Reshaping a minibinder for an archaeal EVE domain

The surface this binder covers runs along an exposed strand of the target, across a patch of hydrophobic side chains and onto a lysine-rich helix. The target is an EVE domain-containing protein from Nitrosopumilales, and the 63-residue binder meets it with three helices, a short strand and the loops between them. All structures and binding effects here come from computation rather than measurement.

Target sequence: MVNYWLAKQEPSGPRGYPFEQLKKDKTTVWDGVHNNLALKHMKEMKPGDLVLFYHTGTERQAVGIMQVTSKPYSNPKEDVERFIVVDVKYKKPLKRPVTLDEMKKIKNSKIGN

Starting binder: SEEERILRAFDRAIREGLRYYKRRYGREPSDEVLGPLMLPMMEGRDEVFSAEAFAEELKRLID

Each design is compared with the parent, the best binder so far. Replacements are always in the binder.

What does Phe10Tyr+Glu43Trp+Ser50Ile do? The modelled interface deteriorates sharply, with no reliable placement of the binder. In the parent, Phe10 of the first helix nestles among target Tyr4, Trp5, Leu6 and Leu52, loop residue Glu43 makes a backbone hydrogen bond to target Lys8, and strand residue Ser50 touches target Trp5. Burying a hydroxyl or adding bulk could each be costly, but the effects cannot be separated.

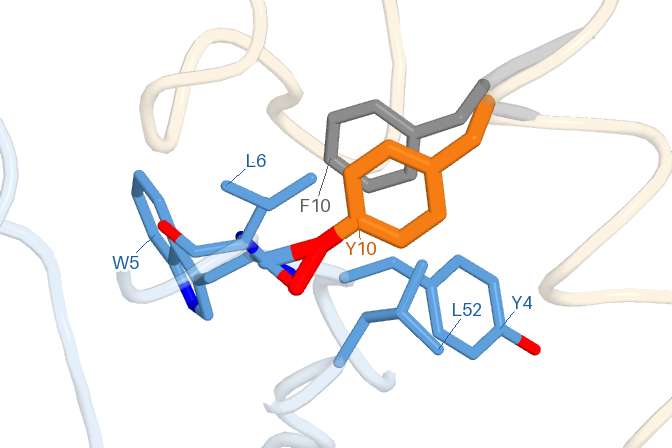
Phe10Tyr beside target Tyr4, Trp5, Leu6 and Leu52, with the old side chain gray, the new one orange and target residues blue. Throughout, dashed lines are the polar contacts of just the one model drawn; the text goes by what most predictions agree on, which may be fewer bonds.

How does Asp31Ala+Leu39Met+Ser50Leu fare? Computed binding goes down. In the second helix, position 31 has no lasting contact either way, while Met39 only grazes target Arg60, which leucine rested against. Leu50 keeps target Trp5 and adds Asn3, but binder Arg15 loses target Ile106. The weakened contacts may outweigh the new one.

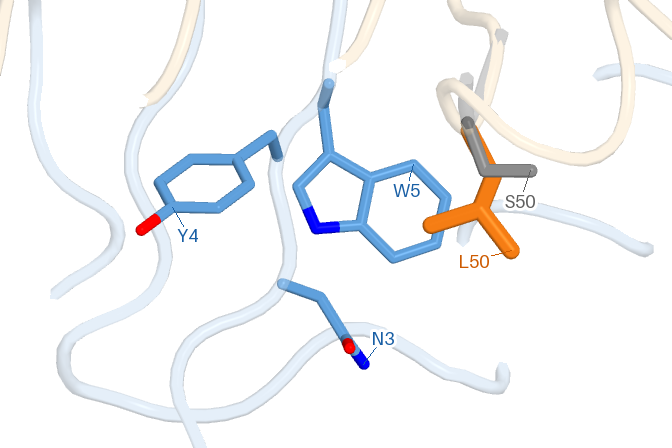
Ser50Leu with target Asn3, Tyr4 and Trp5.

What about Ile6Glu, in the first helix? Computed binding falls steeply, and the binder finds no dependable pose. Ile6 sits among target Tyr4, Leu50, Val51 and Leu52. A carboxylate there would probably give up its surrounding water with little compensation.

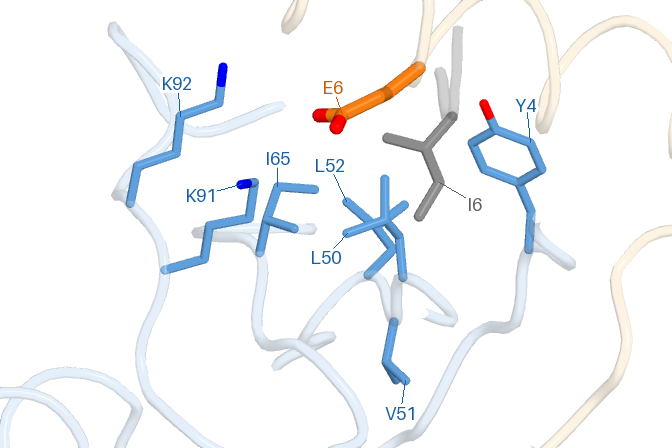
Ile6Glu among target Tyr4, Leu50, Val51, Leu52 and Ile65.

What follows from Ile14Leu+Glu28Asp+Glu43Met? The modelled interface deteriorates badly. In the first helix, Leu14 nearly loses the contact isoleucine made with target Met103. In the loops, Asp28 trades a faint touch on target Lys107 for Ile111, and Met43 keeps its backbone bond while reaching target Arg60. Binder Arg15 and Met42 lose target Ile106 and Leu6, respectively, so looser hydrophobic packing is a plausible cause.

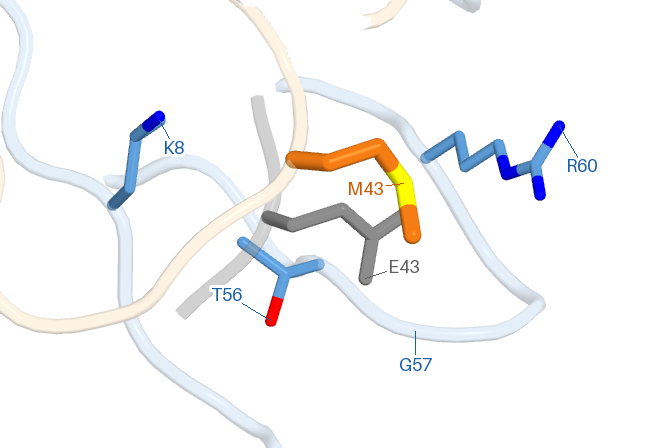
Glu43Met near target Lys8, Thr56, Gly57 and Arg60.

How does the site respond to Ile6Phe? Computed binding goes down a long way. The ring keeps isoleucine's neighbours and adds target Ile65, but binder Arg5 loses its hydrogen bond and packing with target Tyr4, and binder Ile14 leaves target Met103. The larger side chain may shift the helix. Together with the glutamate result, this suggests that shape matters here as well as hydrophobicity.

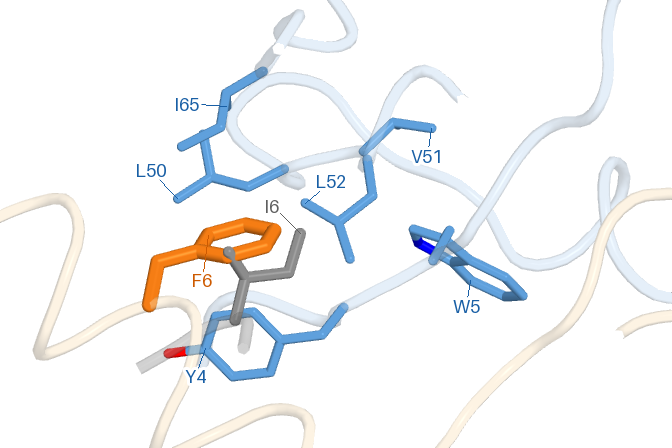
Ile6Phe with target Tyr4, Leu50, Val51, Leu52 and Ile65.

What happens with Met41Gln, in the second helix? The modelled interface deteriorates. Met41 makes a backbone hydrogen bond to target Lys8, whereas glutamine holds no lasting contact. Although new contacts appear nearby, binder Met42 leaves target Leu6, Tyr54 and Leu100 for Asn35. Glutamine has the same backbone atoms, so the polar side chain presumably acts by repositioning this segment.

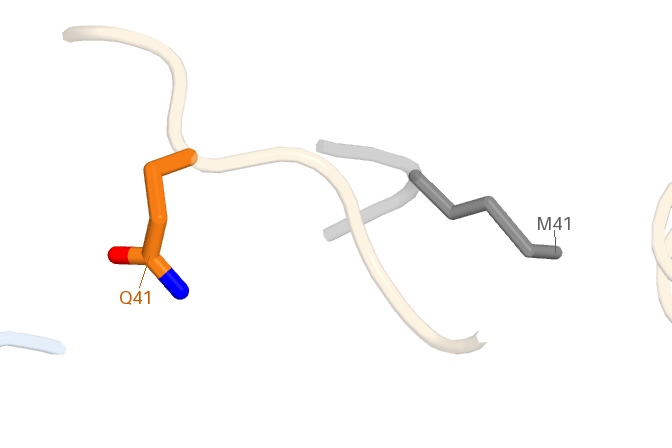
Met41Gln, with the old binder laid onto the new pose and no target residue close enough to draw.

And Glu3Val, near the start of the first helix? Computed binding drops. Glutamate lies against target Leu94 and Lys95 and hydrogen-bonds to the latter's backbone. Valine touches target Ile65, Lys92 and Leu94, but its side chain cannot make that bond, and binder Phe10 loses target Leu52. Gains elsewhere apparently do not compensate.

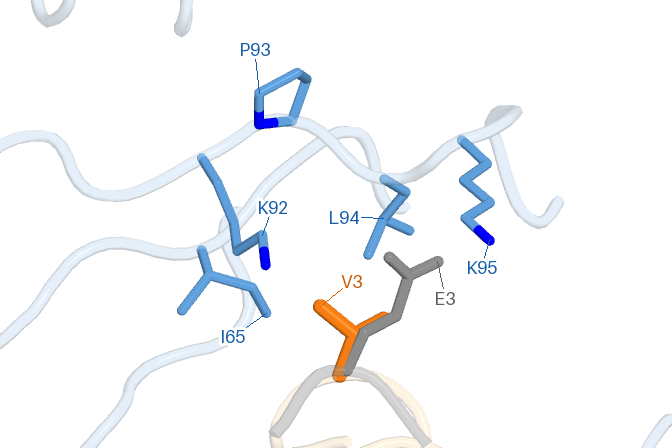
Glu3Val beside target Ile65, Lys92, Leu94 and Lys95.

Where does Glu4His+Asp11Glu+Arg27Glu lead? Computed binding goes up substantially, and this design becomes the parent. Position 4 in the first helix and loop position 27 make no persistent contacts before or after. Asp11, also in the first helix, had none either, but the longer glutamate reaches target Ile106, Lys110 and Ile111. That reach is a likely contributor, as may be the added negative charge facing a lysine-rich target, though no replacement is tested alone.

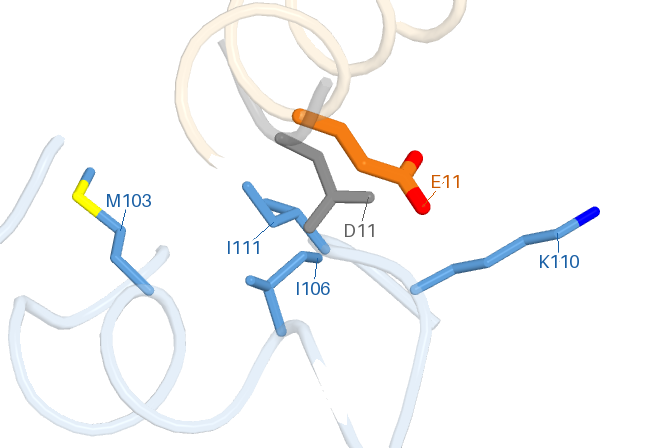
Asp11Glu with target Met103, Ile106, Lys110 and Ile111.

What comes of Leu7Gln+Leu39Ser+Glu47Asp? The modelled interface deteriorates markedly. In the first helix, Leu7 rested on target Leu52 and Val98, while glutamine merely brushes Leu94 and Val98. Ser39 swaps packing against target Arg60 for a hydrogen bond. On the strand, Asp47 keeps its backbone bond and salt bridge with target Lys8 but loses Asn35. Removing two leucines and shortening the acid probably loosens the fit.

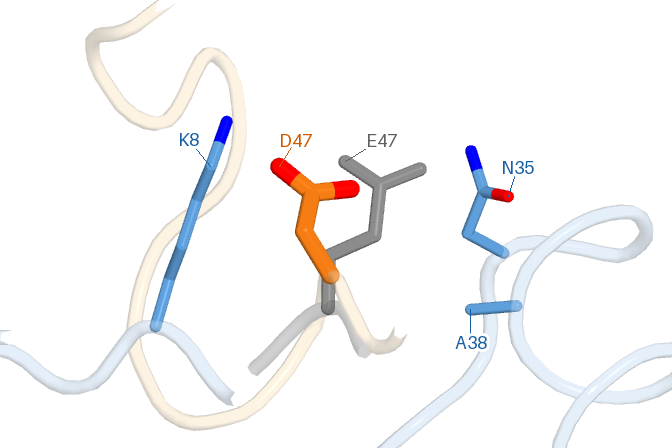
Glu47Asp near target Lys8, Asn35 and Ala38.

What does Pro36Ala do in the second helix? The modelled interface improves, and the replacement joins the parent. Neither side chain has a steady partner on the target. Binder Glu28 now meets target Lys107 and binder Asp31 meets Lys104 and Lys105, while binder Leu7 and Leu18 lose target Val98 and Lys107, respectively. Alanine restores a backbone hydrogen-bond donor and may let the helix settle differently.

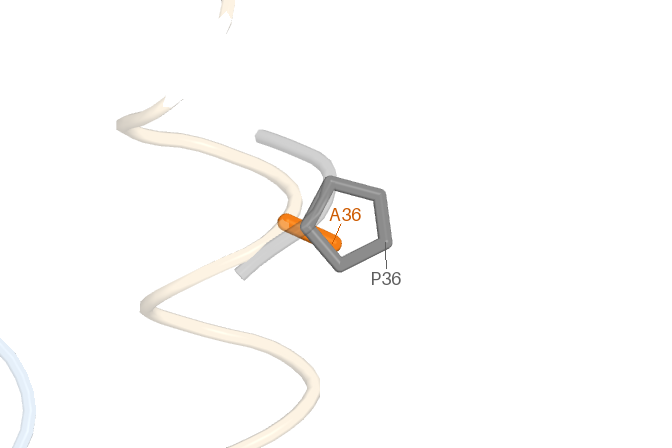
Pro36Ala, with no target residue near enough to draw.

How about Asp46Leu, in the loop before the strand? Computed binding is essentially unchanged, so the parent stays. Aspartate touches target Gly32 and Val33, whereas leucine moves to Leu37 and Ala38 and makes a backbone bond to Lys8. Other contacts with Lys8 reshuffle, suggesting a loop with more than one comparable arrangement.

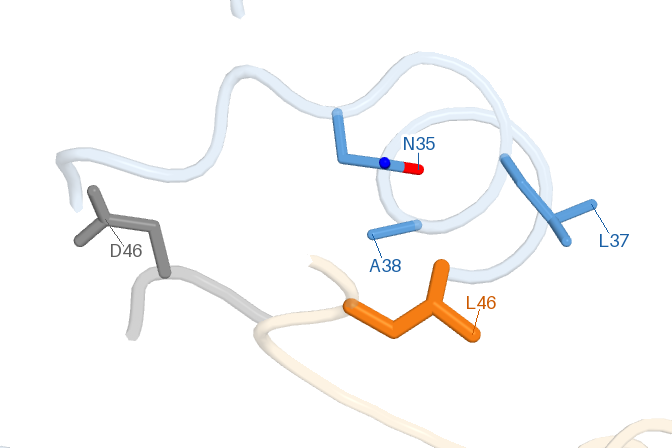
Asp46Leu beside target Asn35, Leu37 and Ala38, with the old binder laid onto the new pose.

What is the effect of Met42Ser, at the end of the second helix? Computed binding goes down sharply. Methionine spans target Leu6 and Tyr54. Serine keeps Tyr54 and touches Leu100 but loses Leu6, and binder Leu18 slips off target Ile106. The small polar side chain probably leaves a hydrophobic hollow underfilled.

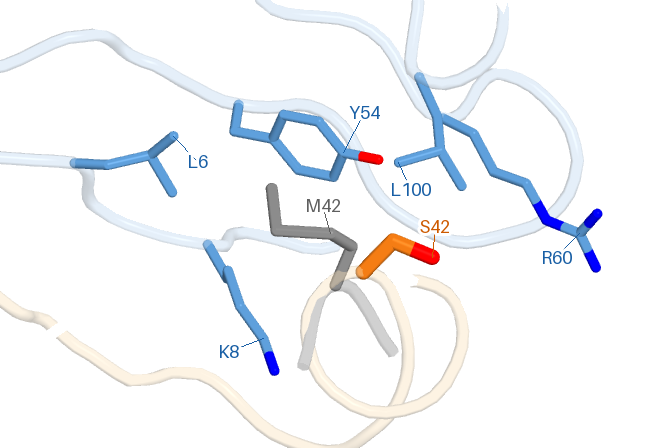
Met42Ser among target Leu6, Lys8, Tyr54, Arg60 and Leu100.

How does Arg8Leu+Ile14Thr+Leu39Ile compare? The modelled interface deteriorates. In the first helix, Leu8 forfeits arginine's hydrogen bond to the backbone of target Ile111, and Thr14 keeps target Ile106 but loses Met103. Ile39 retains target Arg60 while giving up Leu100. Each replacement sheds something, so any could contribute.

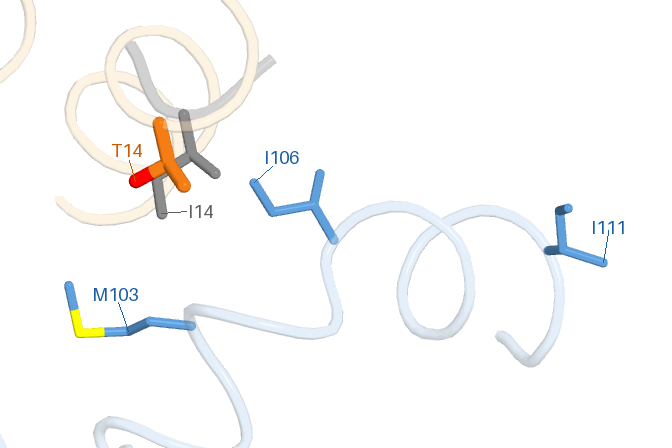
Ile14Thr with target Met103, Ile106 and Ile111.

What results from Glu3Met+Arg8Leu+Arg45Gln? Computed binding declines. Met3 touches target Ile65, Leu94 and Lys95 but, like valine, lacks the bond to the Lys95 backbone. Leu8 again loses target Ile111. In the loop, Gln45 ends arginine's like-charge encounter with target Arg15 and only skims Lys8 and Asn35. Any relief from repulsion seems too small to offset the missing hydrogen bonds.

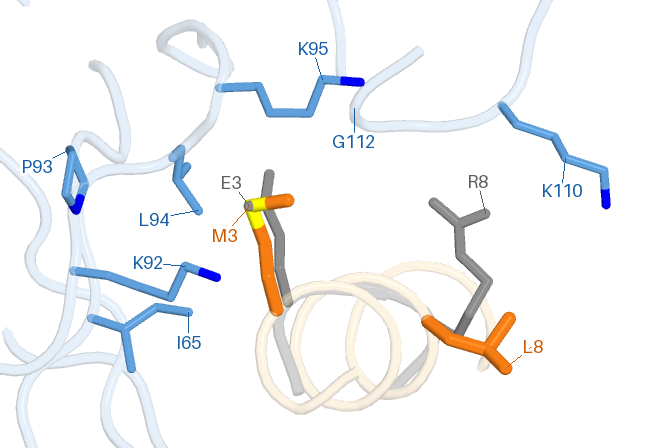
Glu3Met and Arg8Leu with target Ile65, Leu94, Lys95, Lys110 and Gly112.

What does Glu11Gln+Ile14Leu+Ala53Glu bring? The modelled interface deteriorates severely. Neutral Gln11 keeps target Ile106 but loses Lys110 and Ile111, and Leu14 loses Met103. Position 53, in the third helix, touches target His41 either way. Binder Arg15 and Pro29 also lose hydrogen bonds to target Ile106 and Lys107, pointing to a weaker hold on the lysine-rich helix.

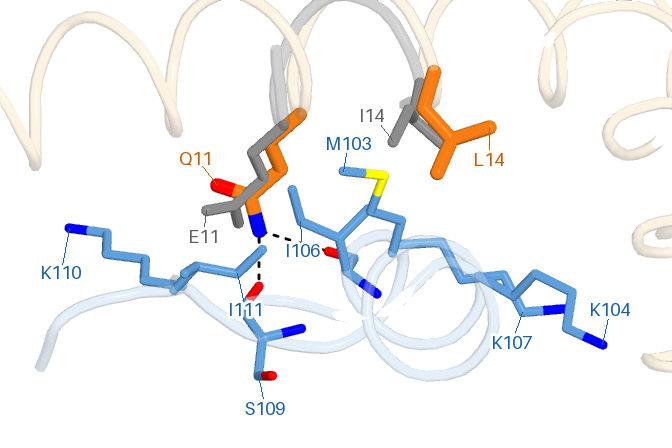
Glu11Gln and Ile14Leu beside target Met103, Ile106, Lys110 and Ile111.

And Glu2Tyr, at the tip of the first helix? Computed binding holds about level, and the parent is kept. Glutamate touches target Leu50 and forms a salt bridge with Lys91. Tyrosine instead lies against Leu50, Ile65, Lys91 and Lys92, while binder Glu3 gains a salt bridge to target Lys92. The exchange appears roughly even.

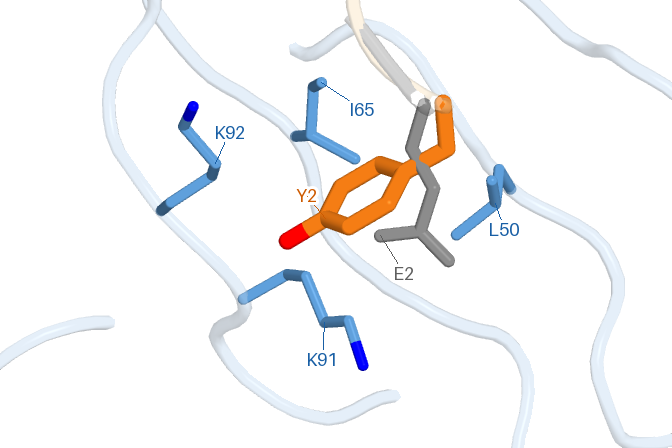
Glu2Tyr with target Leu50, Ile65, Lys91 and Lys92.

The best design overall carries Glu4His+Asp11Glu+Arg27Glu+Pro36Ala. Its predicted binding is far above that of the starting binder, and its interface is modelled with confidence.

Final binder: SEEHRILRAFERAIREGLRYYKRRYGEEPSDEVLGALMLPMMEGRDEVFSAEAFAEELKRLID

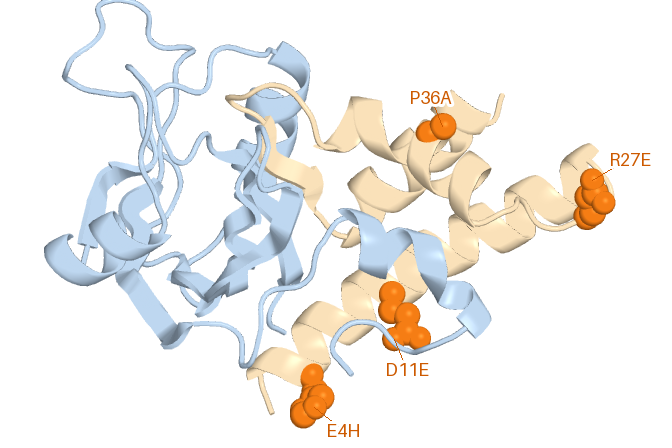
The final complex, with the target pale blue, the binder pale orange and side chains that differ from the start as orange spheres.

For this target, the predictions favor a closely fitted hydrophobic centre: binder Ile6 and Phe10 around target Tyr4 and Leu52, and binder Met42 against target Leu6 and Tyr54, with Met41 retained beside it. Binder Leu7, Ile14 and Leu39 also look worth keeping, though they were changed only in combinations. Binder residues 47, 49 and 51 pair through their backbones with target Lys8, Leu6 and Tyr4.

At the edges, the predictions favor long polar side chains, with binder Glu3 and Arg8 bonding to the target backbone and Glu11 reaching target Lys110 and Ile111. They prefer alanine to proline at binder position 36 and tolerate the replacements tried at 2 and 46. They argue against charge or an aromatic ring at 6, a small polar residue at 42, and giving up edge hydrogen bonds for extra hydrophobic contact.